Client: What surface does this nanobody cover on its target, a DUF35 domain-containing protein from an unclassified Rhodococcus?

The target sequence is: MTDFPTPVRSTHDSAEFFDAARQGRLLLRRCSACGTVRAPHAPVCPACHESVHSTLDADGTGTLVSWSVVHRSPLPDVTGPYVVGVVETREGPWLPLRLLCAEDTTLHAGQRVSYTSAPTGEDGEPIIAGVPIAANQH

The starting nanobody is: QVQLVESGGGLVQPRGSLRLSCAASGFSLRYFDVSWYRQAPGKEREMVSTILAKDGSTNYSDSVKGRFTISRDNAKNTVYLHMNSLKPEDTAVYYCNADFFLYSPWGQGTQVTVSS

Structure prediction before any mutation:
Amino acid sequence: MTDFPTPVRSTHDSAEFFDAARQGRLLLRRCSACGTVRAPHAPVCPACHESVHSTLDADGTGTLVSWSVVHRSPLPDVTGPYVVGVVETREGPWLPLRLLCAEDTTLHAGQRVSYTSAPTGEDGEPIIAGVPIAANQH
Amino acid sequence: QVQLVESGGGLVQPRGSLRLSCAASGFSLRYFDVSWYRQAPGKEREMVSTILAKDGSTNYSDSVKGRFTISRDNAKNTVYLHMNSLKPEDTAVYYCNADFFLYSPWGQGTQVTVSS
Repeated sequence: MTDFPTPVRSTHDSAEFFDAARQGRLLLRRCSACGTVRAPHAPVCPACHESVHSTLDADGTGTLVSWSVVHRSPLPDVTGPYVVGVVETREGPWLPLRLLCAEDTTLHAGQRVSYTSAPTGEDGEPIIAGVPIAANQH
Repeated sequence: QVQLVESGGGLVQPRGSLRLSCAASGFSLRYFDVSWYRQAPGKEREMVSTILAKDGSTNYSDSVKGRFTISRDNAKNTVYLHMNSLKPEDTAVYYCNADFFLYSPWGQGTQVTVSS
């Protein structure tokens, strides 16, 4: 089952991210000054430190860089195991995403990952999770 | 347990130096962008510095540029903030954050106090 038991709550300046996530879109930020694309929660540009940005949706699939099986979550009432993957977006940023797969799934660096909306708890905000794509789908 | 723990704060005189540590357990910090934030009494939390995982790029707010250096030691699973030429206005609780799974619990932080 792919549900997250603990609700994620919207915080400062995160509303646009969660609005996009409800529609299955992984929102990213693009620096208005230099064009560097960054993570959706990054308040300033990592290249030039300017805060003014536009938004864009991550396109297509990402590429799995690394993953970990989390056996004991730091969140209350969240029990393991579950998988967190670091995914490289086509637009550049590396993002940590919950992976929707069994903890004993064989994963490979370089494997493609699609993005999907996933609910959190009964009244939490949706998040974007990653779905590993099996090798040799063609 | 997956967590980040800040340490290394303390009481220091003006123009002094401190090194803060952001140690990760339960996951490899090498793959995550890490940012330091600070919050002074009665003020909003502000970003101080960021180090990217992908290419090691660093960035600093104008108020600390030239005085603070962020660095990463993947062997120790730790990110550091080297603070030099400290000023009374640097007094704050310092927090690190790795944007882990869009999950943003703030830890207790580490207090830096620059006195006299």

Consultant: It covers strands bearing target Val84, Val86, Trp94 and Pro96, along with loops around His41 and Pro74. Every structure and change in binding described here is computed rather than measured.

Client: Each substitution is in the binder, and each variant is built on and compared with the best design so far, the reference. What does p.Tyr31Phe do in CDR1?

Consultant: The ranking is essentially unchanged. Either ring rests against target Val65, Ser66 and Val86, so the hydroxyl seems dispensable. The reference keeps tyrosine.

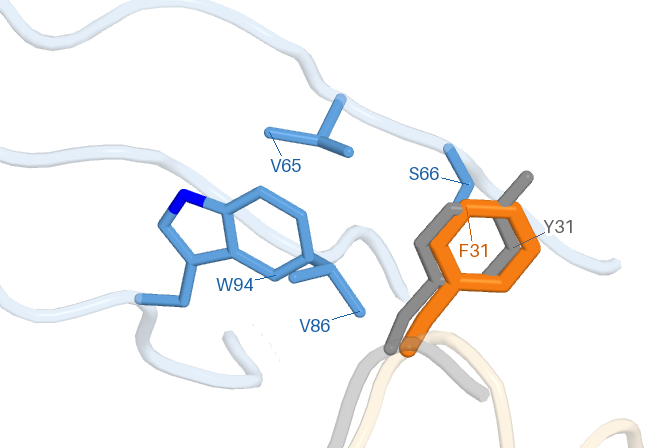
The p.Tyr31Phe site, with the old side chain gray, the new one orange, and target Val65, Ser66, Val86 and Trp94 blue. The close-ups each come from a single predicted structure, whose polar contacts are dashed; the description keeps to bonds found in a majority of the models.

Client: And p.Tyr31Ile with p.Phe101Trp and p.Tyr103Val in CDR3?

Consultant: That variant ranks far worse and cannot be placed reliably. In the reference, binder Phe101 meets target Leu97, Arg98 and Ile127, while binder Tyr103 meets target Leu75. Reshaping three aromatic side chains may spoil the fit, but none can be blamed individually.

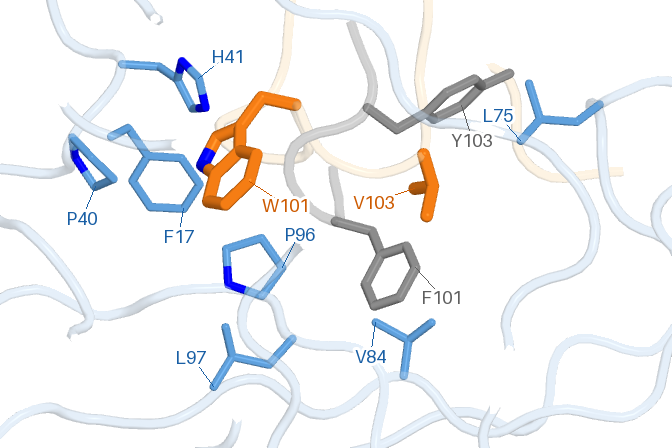
Substitutions p.Phe101Trp and p.Tyr103Val laid onto the reference pose, near target Leu75, Pro96 and Leu97.

Client: What about p.Lys54Trp in CDR2?

Consultant: The modelled interface deteriorates sharply, leaving no dependable pose. The lysine forms a salt bridge with target Glu88, hydrogen-bonds to the Gly92 backbone and lies against Trp94. Bulky, uncharged tryptophan probably cannot reproduce that arrangement.

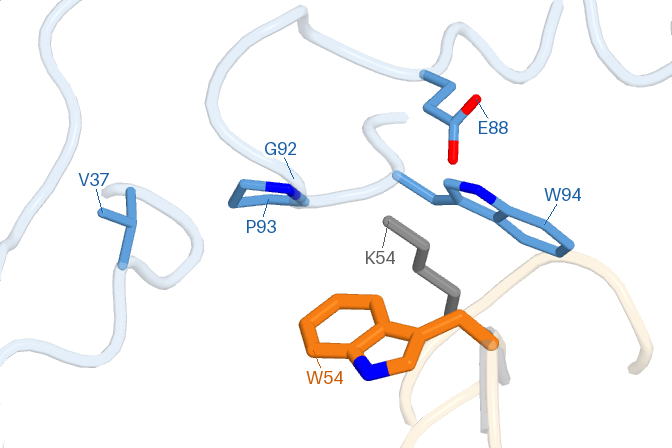
Substitution p.Lys54Trp laid onto the reference pose, beside target Glu88, Gly92 and Trp94.

Client: How does p.Asp99Phe fare in CDR3?

Consultant: It ranks better and becomes the reference. Both side chains contact target His41, though the pose moves. An aromatic ring plausibly offers the histidine a broader packing surface than a small carboxylate does.

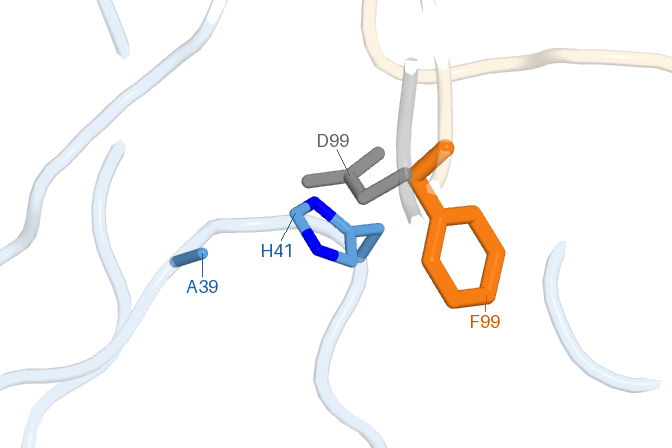
Substitution p.Asp99Phe beside target Ala39 and His41.

Client: What does p.Tyr31Phe do on this background?

Consultant: It ranks about level and is not kept. The ring retains its neighbours and adds target Trp94, while binder Tyr37 loses contact with target Pro43.

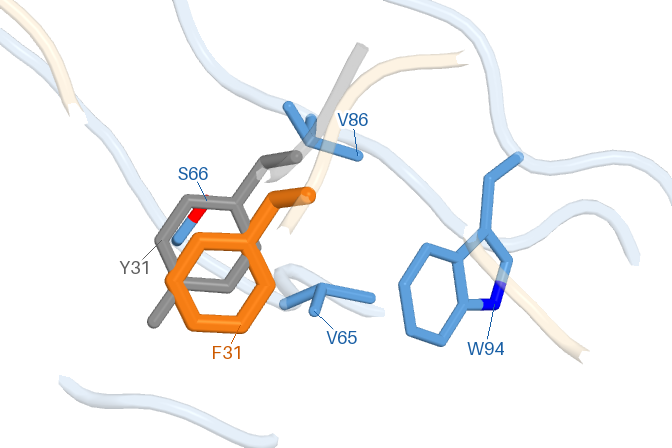
Substitution p.Tyr31Phe among target Val65, Ser66, Val86 and Trp94.

Client: And p.Leu52Trp in CDR2, with p.Phe99Ile and p.Phe101Ser?

Consultant: Together they rank far worse. The binder repositions, and its residue 52 trades target Pro46 for Ala42. The isoleucine leaves target His41 and only grazes Pro96, while the serine just brushes target Val8. Losing the ring against the histidine may contribute.

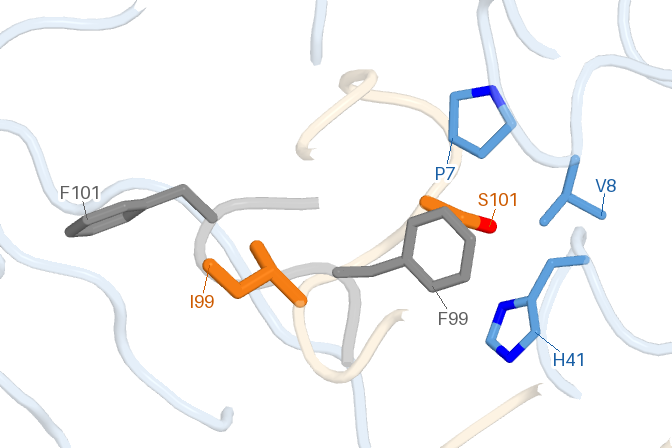
Substitutions p.Phe101Ser and p.Phe99Ile, with the old binder laid onto the new pose, near target Pro7, Val8 and His41.

Client: What comes of p.Tyr31Trp, p.Phe32Ile and p.Tyr103Met?

Consultant: There is little net change, so the reference stays. In a shifted pose, the tryptophan adds target Trp94 and a hydrogen bond to Ser66, and binder Phe27 reaches target Ser68, Val84 and Val86. However, the isoleucine gives up target Val86, and the methionine finds no lasting partner. Gains and losses may cancel.

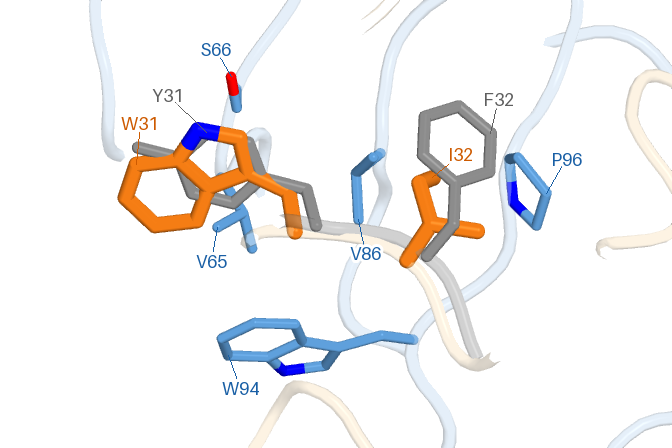
Substitutions p.Tyr31Trp and p.Phe32Ile with target Ser66, Val86, Trp94 and Pro96.

Client: What about p.Phe100Arg in CDR3?

Consultant: The modelled interface deteriorates greatly, and the pose becomes uncertain. The phenylalanine sits against target Pro74 and Val84, nonpolar partners that probably offer a charged arginine little compensation for shedding water.

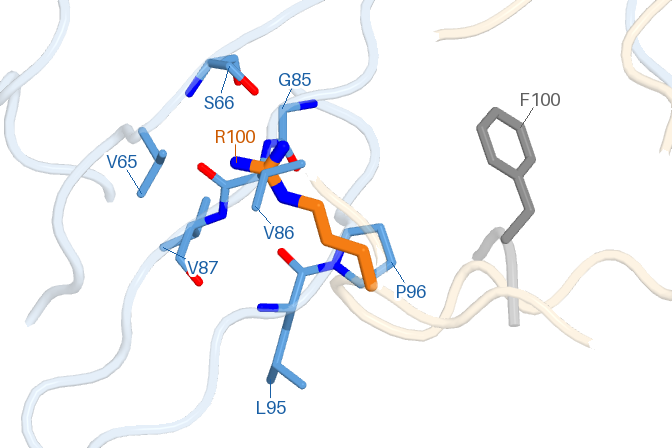
Substitution p.Phe100Arg laid onto the reference pose, with target Val65, Val86 and Pro96.

Client: And p.Phe99Gln, p.Phe100Tyr and p.Phe101Gln together?

Consultant: They rank far worse, with no trustworthy placement. The original rings contact target His41, Pro74 and Val84, and skim Leu75 and Pro96. Making this whole stretch more polar likely suits that largely hydrophobic surface poorly.

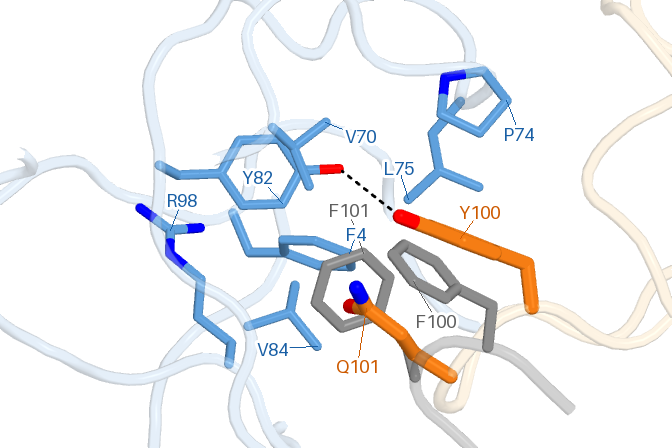
Substitutions p.Phe101Gln and p.Phe100Tyr near target Pro74, Leu75 and Val84.

Client: How do p.Leu52Ile, p.Phe99Tyr and p.Tyr103Ala fare?

Consultant: The modelled interface improves, and all three enter the reference. The isoleucine keeps target Pro46 and the new tyrosine keeps target His41, while binder residue 103 exchanges target Ile127 for a glancing touch on Leu75. As the pose adjusts, binder Phe100 gains target Val70. The smaller alanine might let CDR3 settle, though its effect is not isolated.

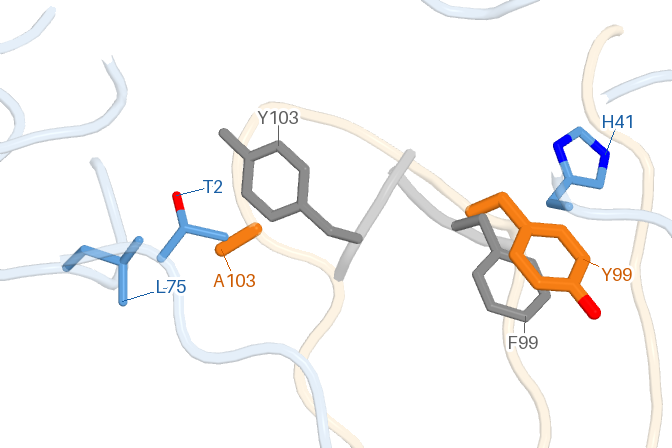
Substitutions p.Tyr103Ala and p.Phe99Tyr, with the old binder laid onto the new pose, near target His41 and Leu75.

Client: What happens with p.Asp33Ala in CDR1, plus p.Tyr99Pro and p.Ala103Gly?

Consultant: This variant ranks far worse and has no reliable pose. In the reference, binder Asp33 hydrogen-bonds to target His41, which binder Tyr99 also contacts. Removing both partners is a plausible cause, and proline and glycine could also disturb the loop.

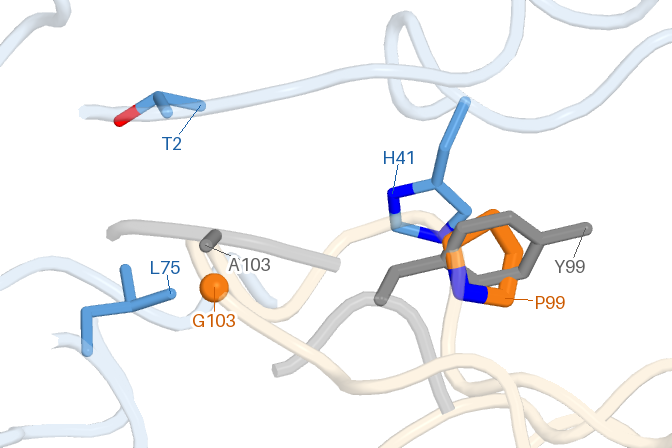
Substitutions p.Ala103Gly and p.Tyr99Pro laid onto the reference pose, near target His41 and Leu75.

Client: And p.Phe32Tyr, p.Ala53His and p.Asn59Ser?

Consultant: The modelled interface deteriorates severely, and the placement is unclear. The original CDR1 and CDR2 residues meet target Val86 and Pro96, Trp94, and His49, respectively. A buried hydroxyl, a crowded histidine or serine's shorter reach could each matter.

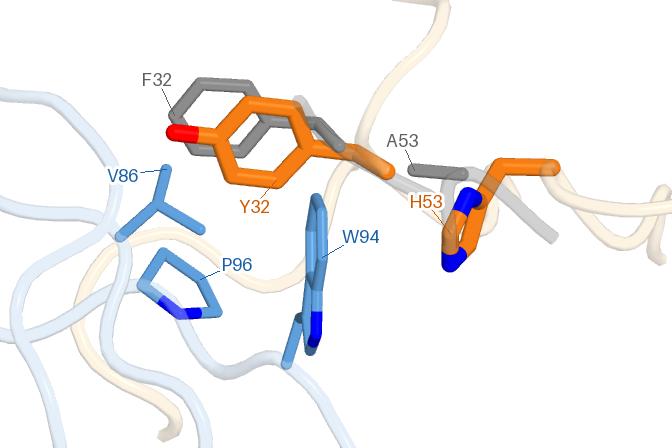
Substitutions p.Phe32Tyr and p.Ala53His beside target Val86, Trp94 and Pro96.

Client: What does p.Phe101Pro do?

Consultant: It ranks far better and becomes the reference. Where phenylalanine contacts target Val84, proline also reaches Pro96 and Leu97. Next door, binder Leu102 gains backbone hydrogen bonds to target Ser73 and Tyr82, and nestles against that tyrosine. Proline restricts backbone rotation, so it may hold CDR3 in a shape that fits this surface.

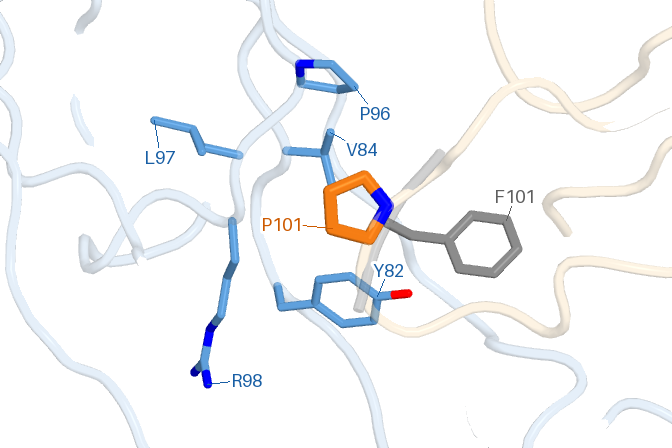
Substitution p.Phe101Pro among target Tyr82, Val84, Pro96 and Leu97.

Client: How about p.Thr58Gln in CDR2?

Consultant: The ranking hardly moves, and threonine stays. A faint contact with target Pro46 gives way to an equally faint one with His49, suggesting a peripheral position.

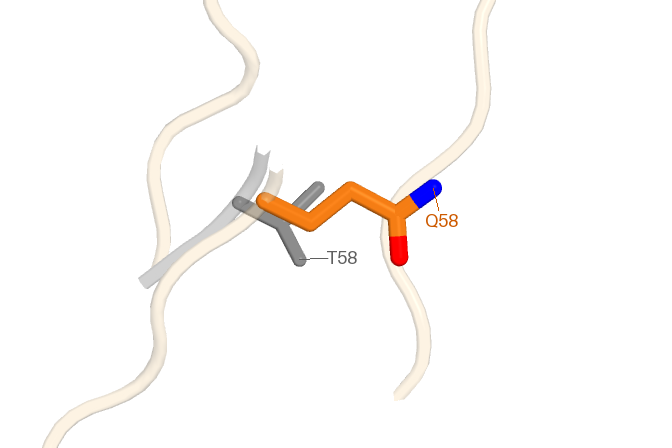
Substitution p.Thr58Gln, with no target residue near enough to draw.

Client: And p.Thr58Asn with p.Leu102Gln and p.Pro105Tyr in CDR3?

Consultant: That combination ranks far worse. The leucine lies against target Val78, Tyr82 and Arg98. In an altered pose, glutamine instead meets target Val8, Leu75, Thr120 and Ile127, without the backbone hydrogen bonds. The other new residues scarcely reach the target, making loss of the leucine a likely but unproven cause.

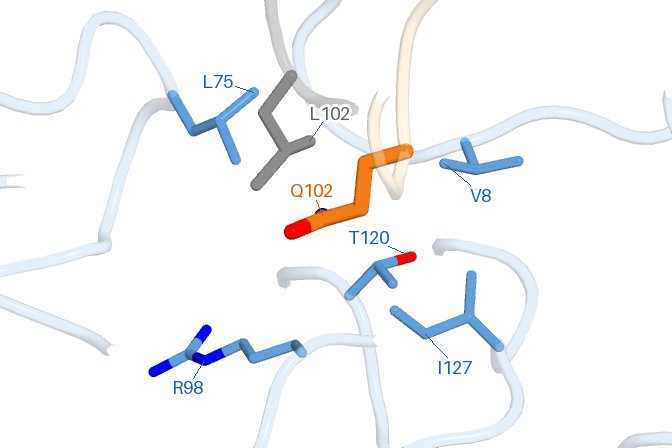
Substitution p.Leu102Gln, with the old binder laid onto the new pose, near target Val8, Leu75, Arg98 and Ile127.

Client: What about p.Asp33Gln alone?

Consultant: The modelled interface deteriorates markedly. Glutamine still hydrogen-bonds to target His41, now through the histidine's backbone, but the binder moves. Its Leu102 loses the bond to target Ser73, and its framework Val2 and Met47 lose target Val70 and Val44. The longer, neutral side chain may push the interface out of register.

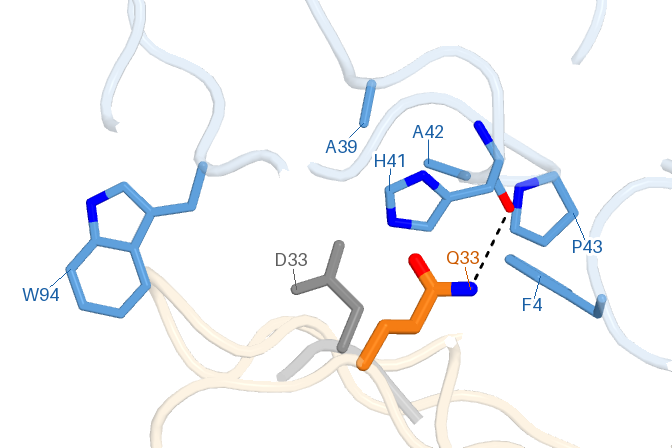
Substitution p.Asp33Gln beside target His41, Ala42 and Pro43.

Client: And p.Ala103Ile?

Consultant: It ranks much the same, so alanine remains. Both residues touch target Pro74, while binder Met47 loses target Val44. The extra bulk brings no evident benefit.

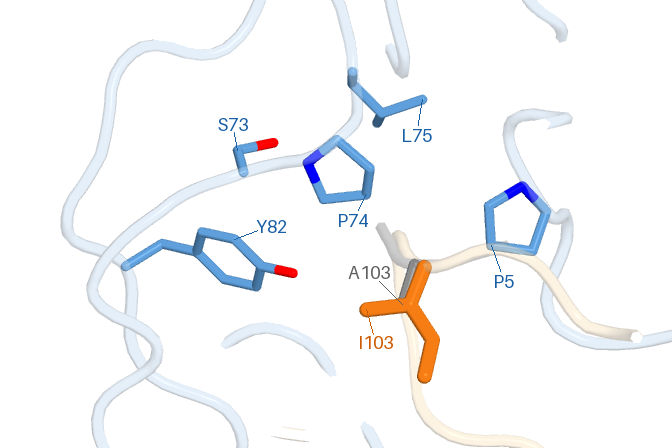
Substitution p.Ala103Ile near target Ser73, Pro74 and Leu75.

Client: Which design ranks best overall?

Consultant: The one carrying p.Leu52Ile, p.Asp99Tyr, p.Phe101Pro and p.Tyr103Ala. It ranks far better than the start, and its interface is predicted with confidence.

Its sequence is: QVQLVESGGGLVQPRGSLRLSCAASGFSLRYFDVSWYRQAPGKEREMVSTIIAKDGSTNYSDSVKGRFTISRDNAKNTVYLHMNSLKPEDTAVYYCNAYFPLASPWGQGTQVTVSS

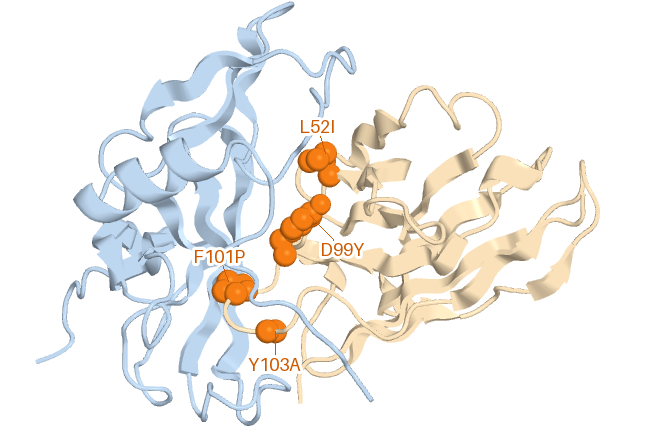
The whole complex, with the target pale blue, the binder pale orange and side chains that differ from the start as orange spheres.

Client: So what does this target want from a binder?

Consultant: In CDR3, the predictions favor an aromatic residue at 99 against target His41, a hydrophobic ring at 100 against target Val70 and Val84, and proline at 101. Leucine appears to suit binder position 102, whose backbone bonds to target Ser73 and Tyr82, while alanine suffices at binder position 103.

Elsewhere, they favor the binder's short Asp33 for target His41 and its positive Lys54 for target Glu88. Aromatic residues at binder positions 31 and 32 cover the patch around target Val86, with some latitude at 31. The predictions argue against arginine at binder position 100, tryptophan at 54, glutamine at 33, and making the hydrophobic stretch of CDR3 broadly polar.